The target was a single-stranded DNA-binding protein from an Acidimicrobiales bacterium.

Target sequence: MNVVVLHGTLSSDAVTRALPSGDRLVQLELTIREAGSPTASVPLAWIGAPARATSWLAGTELVVRGRVQRRFFRVSGTTSSRTEVVVEAAVPARQRARASALVRAASVVLADGSETDALEVR

Starting antibody Fv, with heavy (HC) and light (LC) chains each numbered sequentially: VH: EVQLLESGGGLVQPGGSLRLSCAASGFTFSDSNMNWVRQAPGKGLEWVSSIRGADGITYYADSLKGRFTISRDNSKNTLYLQMNSLRAEDTAVYYCARYGKRGFDIWGQGTLVTVSS VL: QSVLTQPPSASGTPGQRVTISCTGTSSNFGALFGVSWYQQLPGTAPKLLIYGDNKRPSGVPNRFSGSKSGTSASLAISGLRSEDFADYYCGTDDYKKIALVFGGGTRLEIK

A model of the two together, with the target as the first chain:
């Protein structure tokens, strides 16, 4: 089970790449700020992103649902890694109804599939 | 109804040039992302090059960049591959293929290119 | 050589089920794109069997199925028939190289 929900602000403009498959890849850099914590920067990759994501600028506030992926590779004989989030859905945070629906969809993925169990507290 | 037909293969000497053609029919060629995929004798499939329908952007496998040029003529529903500075390792069957909804959904029969002295 | 790793061969008997694996690396395979599978019968061009990890195009029998978990994908063929003797290839995008890539292929023999 690999589900993540992020709320943050773009630190740079969206970068769009055309793929040989015909798909659109939109790459984003999301900055997450929480009180009392160091600033986190999260690279996002969105295959099949909607056209309006291509115009998102630095400063755009987003709510994102996706999955975490960590890649390992060698650089000059040393093993390195890069963590990124593969986007499944993202919306501007000011679109509150859509942002709430996005978060609820993540909760459904985490459910064990029993509605009666979801109502019980131990 | 839906067809891709390659032509232009043959025997060529190392260092030579060859131009492959692929005639398309039965679908809207100008909207389609078209590709060359090759297969050396007894070996697996290797993607060579793509050209997008929407904007004509081209892509090449790293090992072939600079020697091969993909192009298309939408008025003739034809895809091309210009191959220059041919080497023995370029000997293969060359397939024309459309990349459809997340896969190569239409393939031609292939044309054989043999690079030999 | 190939970006995606497949066993070079597999075998089964008529009526049985066989699986063919396809493994990328976290840097190359990248679970970011759907995996497709292709059948190549002897002397013929490849044919699309599966796209988007587990979807069948029209005309492909439901005894062919696909799955993916992490950087590993599988093609399953149930109810094996003698006409399933072929080479099978996985394929996907590599968004870092901006390239399409194939596995090395698996020859399935029916005994």
């Amino acid at each position: 089970m690999n589900v993540v929900v992020l709320h943050g602000t773009l630190s740079s403009d969206a970068v769009t790449r055309a793929l040989p498959s015909g798909d659109r890849l939109v790459q984003l850099e999301l900055t997450i700020r929480e009180a009392g914590s160091p600033t986190a920067s999260v690279p996002l990759a969105w295959i099949g992103a909607p056209a309006r994501a291509t115009s998102w600028l630095a400063g755009t506030e987003l709510v994102v649902r996706g999955r975490v992926q960590r890649r390992f590779f060698r650089v000059s004989g040393t093993t390195s890694s890069r963590t990124e989030v593969v986007v499944e859905a993202a919306v501007p945070a000011r679109q509150r109804a859509r942002a709430s629906a996005l978060v609820r969809a993540a909760s459904v993925v985490l459910a064990d599939g029993s509605e009666t169990d979801a109502l019980e507290v131990r | 109804e839906v067809q891709l037909l390659e032509s232009g293969g043959g025997l060529v000497q190392p260092g030579g040039s060859l131009r492959l053609s692929c005639a398309a029919s039965g679908f809207t060629f100008s909207d389609s992302n078209m590709n060359w995929v090759r297969q050396a004798p007894g070996k697996g499939l290797e993607w060579v090059s793509s050209i997008r329908g929407a904007d004509g952007i081209t892509y090449y496998a790293d090992s072939l960049k600079g020697r091969f040029t993909i192009s298309r003529d939408n008025s003739k529903n034809t895809l091309y591959l210009q191959m220059n500075s041919l080497r023995a390792e370029d000997t293969a069957v060359y397939y024309c293929a459309r990349y459809g909804k997340r896969g190569f959904d239409i393939w031609g029969q292939g044309t054989l290119v043999t690079v030999s002295s | 050589q190939s970006v995606l790793t497949q066993p070079p061969s597999a075998s089964g008997t008529p009526g049985q089920r066989v699986t063919i694996s396809c493994t990328g690396t976290s840097s190359n395979f990248g679970a970011l794109f759907g995996v497709s599978w292709y059948q190549q019968l002897p002397g013929t061009a490849p044919k699309l069997l599966i796209y988007g990890d587990n979807k069948r195009p029209s005309g492909v029998p439901n005894r062919f199925s696909g799955s993916k978990s992490g950087t590993s994908a599988s093609l399953a063929i149930s109810g094996l028939r003698s006409e399933d003797f072929a080479d099978y290839y996985c394929g996907t995008d590599d968004y870092k190289k901006i390239a399409l890539v194939f596995g090395g292929g698996t020859r399935l023999e029916i005994k």

All structures and binding changes described here were predicted by computation, not measured.

## Round 1: LC D93L + K96R

In CDR-L3, LC Asp93 hydrogen-bonded to target Ser21, and LC Lys96 lay against the like-charged target Arg71. The D93L + K96R variant was predicted to associate far more readily than the starting design and became the template, the base for further swaps.

LC Leu93 packed against target Leu19, Pro20 and Ser21, while LC Arg96 stayed beside target Arg71 and added a salt bridge to Glu84. Both the nonpolar cover and the charge pair plausibly helped, but this round could not separate them.

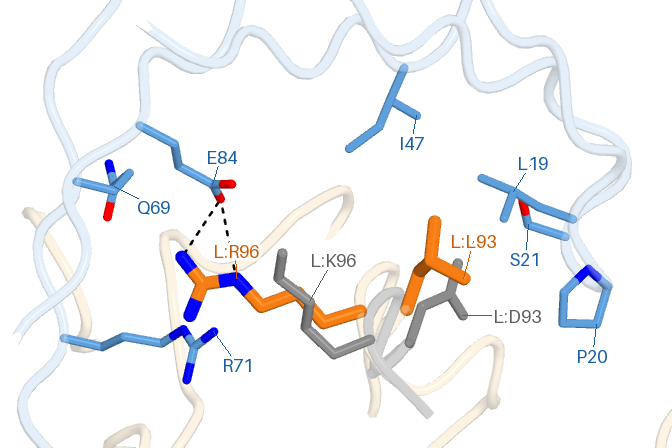
LC D93L + K96R near target Leu19, Pro20, Ser21, Arg71 and Glu84, with old side chains gray, new ones orange and target residues blue. In every panel, a dashed line is a polar contact in that particular model; a bond that most other predictions lack is treated as absent in the text.

## Round 2: LC L100R

LC Leu100, in CDR-L3, rested on target Pro20 and Ser21. Calculations indicated that L100R strongly disfavored complex formation, and it was dropped. No reliable pose emerged, but a long, charged side chain probably suited the proline surface poorly.

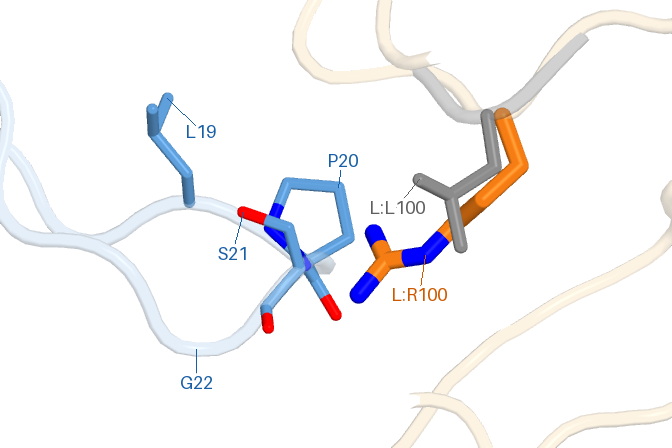
LC L100R laid onto the template's pose, beside target Leu19 to Gly22.

## Round 3: LC L93H

L93H replaced the LC leucine covering target Leu19, Pro20 and Ser21. Predicted binding was greatly diminished, so the template stood. The variant could not be placed with confidence; a rigid, polar ring may have been a poor substitute for aliphatic packing.

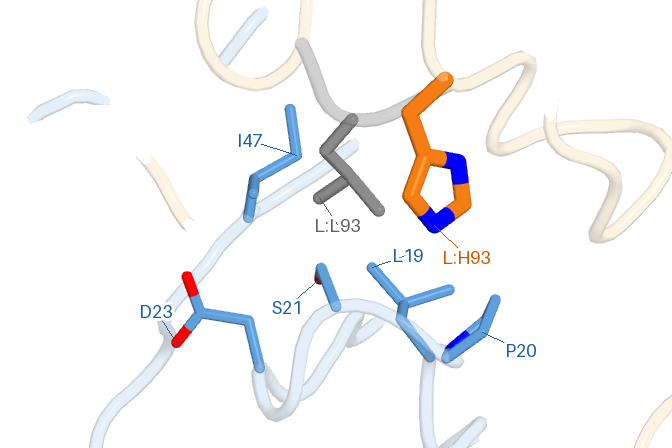
LC L93H with target Leu19, Pro20, Ser21, Asp23 and Ile47.

## Round 4: LC F29Y

LC Phe29, in CDR-L1, only grazed target Arg71. With F29Y, computed binding stayed about level, and the swap was not kept. The tyrosine met target Phe72, but LC Phe33 lost target Val86 and LC Ile98 lost target Arg17, perhaps an even trade.

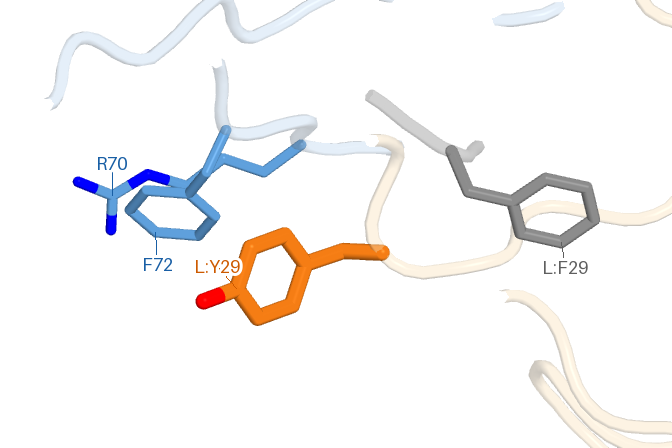
LC F29Y near target Arg70 and Phe72, with the old binder laid onto the new pose.

## Round 5: LC L93W

L93W put tryptophan where LC Leu93 met target Leu19, Pro20 and Ser21. The predicted outcome was a steep decline in binding, and leucine stayed. There was no trustworthy pose, though this result and the histidine one together suggested too little room for a ring.

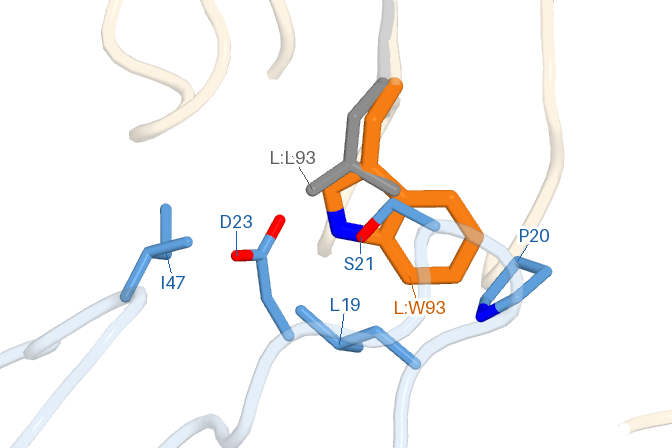
LC L93W laid onto the template's pose, among target Leu19, Pro20, Ser21, Asp23 and Ile47.

## Round 6: HC Y99F + LC Y95L

HC Tyr99, in CDR-H3, touched target Ser21. LC Tyr95, in CDR-L3, lay across target Leu25, Ala45 and Ile47 and hydrogen-bonded to Glu84. The Y99F + Y95L variant was predicted to associate far less readily than the template and was set aside.

Its binding geometry was uncertain. Losing the ring and hydroxyl of LC Tyr95 seemed the likelier cause, but neither swap was tested alone.

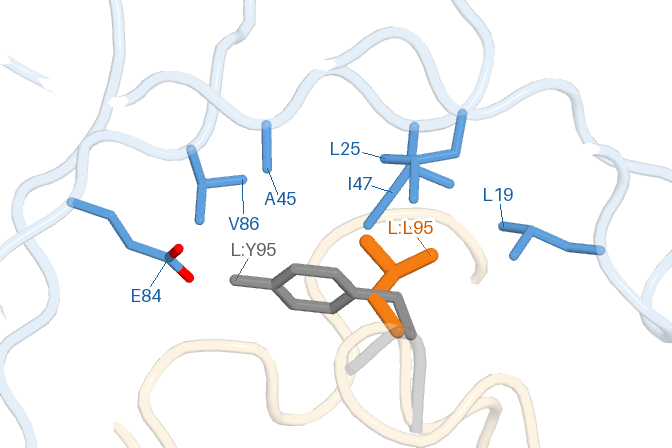
LC Y95L laid onto the template's pose, near target Leu25, Ala45, Ile47 and Glu84.

## Round 7: LC A31D

The backbone of LC Ala31, in CDR-L1, hydrogen-bonded to target Gln69. Calculations indicated that A31D disfavored complex formation, and it was not adopted.

The aspartate formed a salt bridge with target Arg67 in place of that bond. LC Leu32 and HC Arg52 gained contacts, while LC Phe33 lost target Val86 and LC Leu100 lost target Ser21. The new charge pair apparently did not repay the rearrangement.

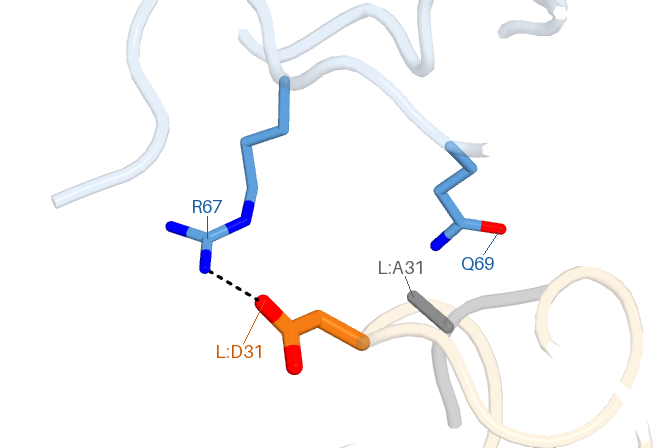
LC A31D with target Arg67 and Gln69.

## Round 8: LC I98M

LC Ile98, in CDR-L3, contacted target Arg17 and Leu19. Predicted binding was enhanced by I98M, which joined the template. The methionine touched only target Leu19, which LC Tyr95 now also reached. An unbranched, flexible side chain may have let the loop settle better around that leucine.

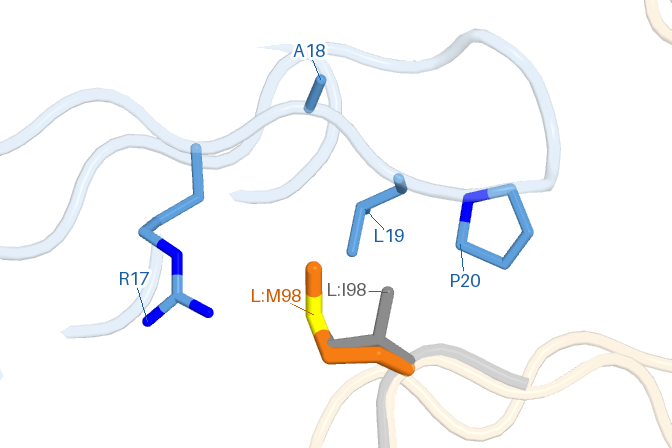
LC I98M beside target Arg17 to Pro20.

## Round 9: HC Y59V + LC S26E

HC Tyr59, in CDR-H2, hydrogen-bonded to the backbone of target Ala18 and leaned on Leu19 and Pro20. LC Ser26, in CDR-L1, had no consistent target contact. Given Y59V + S26E, modelled binding dropped sharply, and the template was retained.

No dependable complex was obtained. Valine could not have supplied the tyrosine's hydroxyl or reach, but the glutamate may also have been costly.

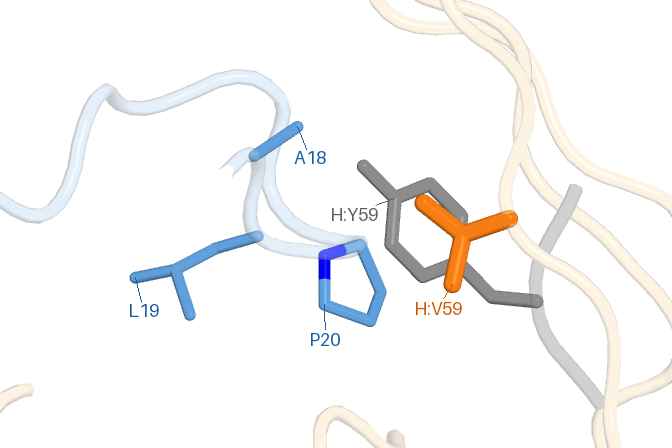
HC Y59V with target Ala18, Leu19 and Pro20.

## Round 10: LC F33I

LC Phe33, in CDR-L1, sat against target Ile47 and Val86. The computed outcome of F33I was essentially no change, and phenylalanine stayed. Isoleucine kept only the contact with target Ile47, suggesting that a smaller hydrophobic group sufficed.

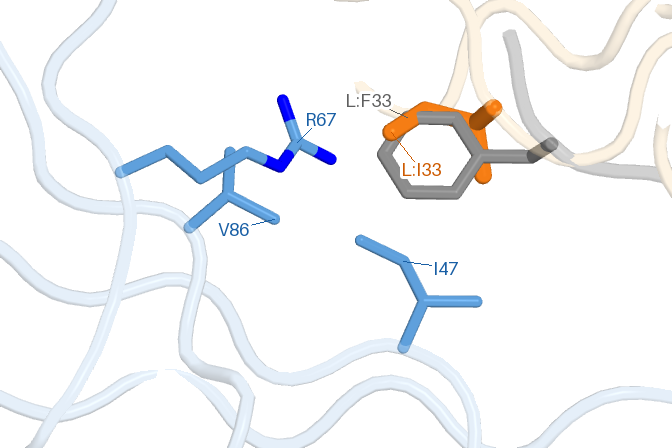
LC F33I with target Ile47, Arg67 and Val86.

## Round 11: LC N28D + F29V

In CDR-L1, LC Asn28 brushed target Gln69 to Phe72, and LC Phe29 now rested on target Gln69. The N28D + F29V variant was predicted to associate about as readily as the template and was not carried forward.

LC Asp28 only skimmed target Phe72, and LC Val29 scarcely reached target Gln69. Either both swaps mattered little or their effects cancelled.

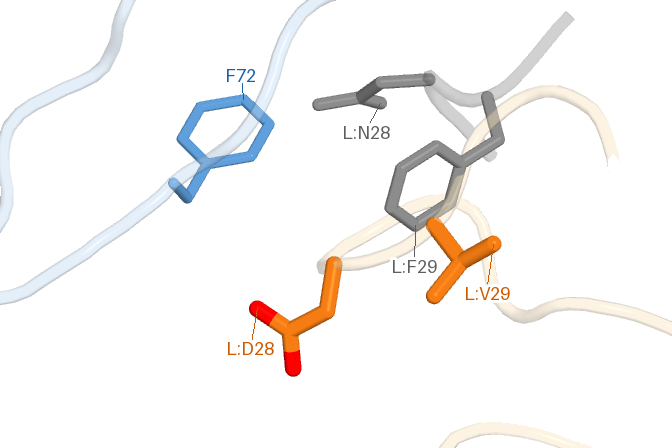
LC N28D + F29V near target Phe72, with the old binder laid onto the new pose.

## Round 12: LC S26G

LC Ser26 held no steady contact with the target in the template. Calculations indicated that S26G strongly disfavored complex formation, so serine was kept. The variant had no clear pose, and the contacts did not explain the loss. Glycine may have loosened CDR-L1.

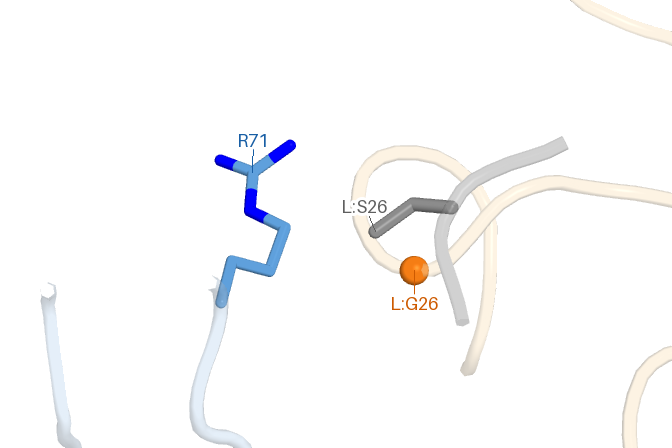
LC S26G laid onto the template's pose, with target Arg71.

## Round 13: LC Y95R + A99L

LC Tyr95 covered target Leu19, Leu25, Ala45 and Ile47 and hydrogen-bonded to Glu84, while LC Ala99, also in CDR-L3, lightly touched target Pro20. Predicted binding was greatly diminished by Y95R + A99L, and both were discarded.

The pose was unresolved. Placing a charge on that nonpolar patch was a likely cost, although crowding by the leucine could not be excluded.

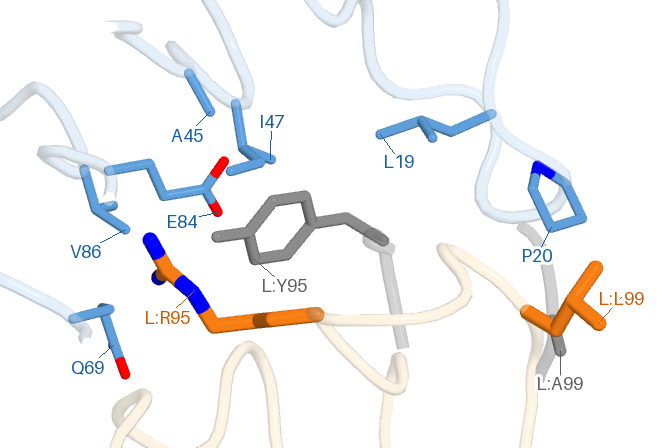
LC Y95R + A99L laid onto the template's pose, near target Leu19, Pro20, Ala45, Ile47 and Glu84.

## Round 14: LC F29V

F29V alone removed the LC ring that rested on target Gln69. Computed binding rose, and this variant became the template.

The valine made no lasting target contact. Elsewhere, HC Arg52 gained packing and a hydrogen bond to the backbone of target Gly22, and LC Leu32 met target Arg67, while LC Leu93 lost target Ser21 and LC Tyr95 lost target Leu19. The benefit was probably indirect, through a shift in how the binder sat. Comparison with round 11 suggested that N28D had offset it.

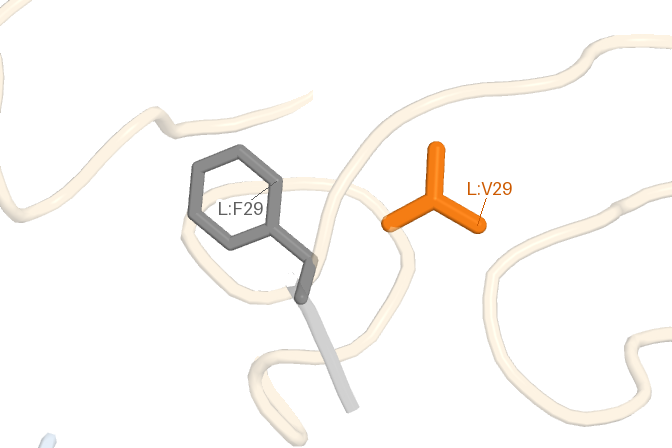
LC F29V with the old binder laid onto the new pose and no target residue near enough to draw.

## Round 15: LC R96M

LC Arg96 lay against target Arg71 and formed a salt bridge with Glu84. The predicted outcome of R96M was a large decline in binding, and arginine stayed.

Methionine still touched target Arg71, but the salt bridge disappeared, as did the contacts gained in round 14. Pairing with target Glu84 appeared to be worth more than relief from the neighboring positive charge.

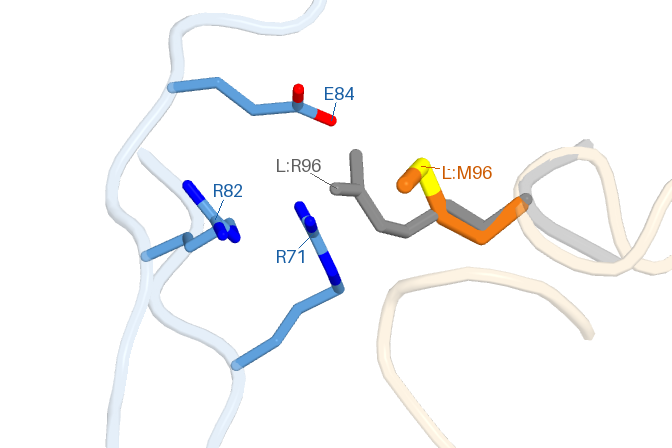
LC R96M with target Arg71, Arg82 and Glu84.

## Round 16: LC F33I

F33I was tried on the updated template, where LC Phe33 contacted target Ser21 and Ile47. The variant was predicted to associate about as readily as the template and was not kept.

Isoleucine again held target Ile47. CDR-L3 contacts shifted and HC Arg52 lost target Gly22, which suggested that the Gly22 contact was not essential.

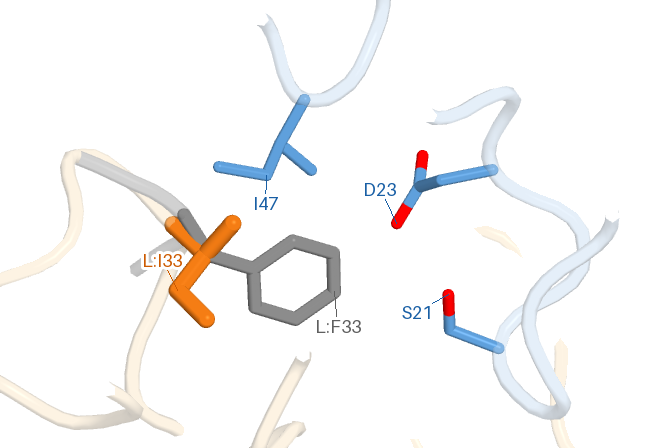
LC F33I with target Ser21, Asp23 and Ile47.

## The resulting design

The best design came from round 14 and carried LC F29V + D93L + K96R + I98M. It was predicted to bind far better than the start, with a confidently modelled interface.

Final sequence: VH: EVQLLESGGGLVQPGGSLRLSCAASGFTFSDSNMNWVRQAPGKGLEWVSSIRGADGITYYADSLKGRFTISRDNSKNTLYLQMNSLRAEDTAVYYCARYGKRGFDIWGQGTLVTVSS VL: QSVLTQPPSASGTPGQRVTISCTGTSSNVGALFGVSWYQQLPGTAPKLLIYGDNKRPSGVPNRFSGSKSGTSASLAISGLRSEDFADYYCGTLDYRKMALVFGGGTRLEIK

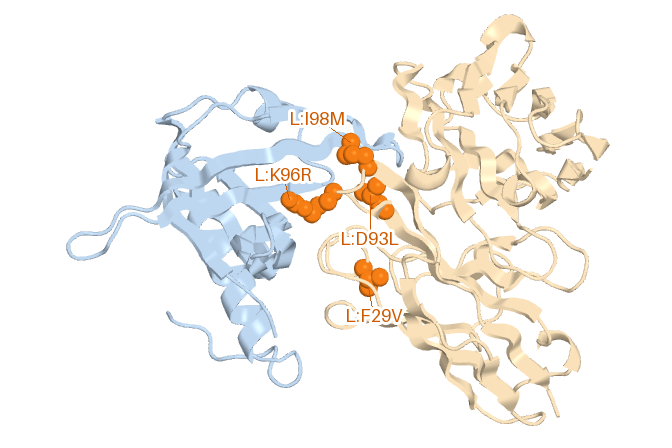
The whole final complex, with the target pale blue, the binder pale orange and the changed side chains as orange spheres.

## What the predictions favored

The predictions favored nonpolar cover over target Leu19, Pro20 and Ile47, mainly from LC Leu93, Met98 and Leu100. LC Tyr95 extended that cover to target Leu25 and Ala45, and its hydroxyl joined the positive charge of LC Arg96 in engaging target Glu84. HC Arg52 and Tyr59 supplied hydrogen bonds to the target backbone between Ala18 and Gly22, and HC Tyr99 touched target Ser21. These tyrosines looked worth keeping, although they were only ever changed in paired swaps.

In CDR-L1, the predictions preferred valine to an aromatic residue at LC 29, with LC Asn28 retained, and accepted phenylalanine or isoleucine at LC 33. They also favored keeping LC Ser26, whose backbone bonded to target Gln69 in the final model. The choices to avoid were rings at LC 93, arginine at LC 100, aspartate at LC 31, glycine at LC 26 and loss of the positive charge at LC 96.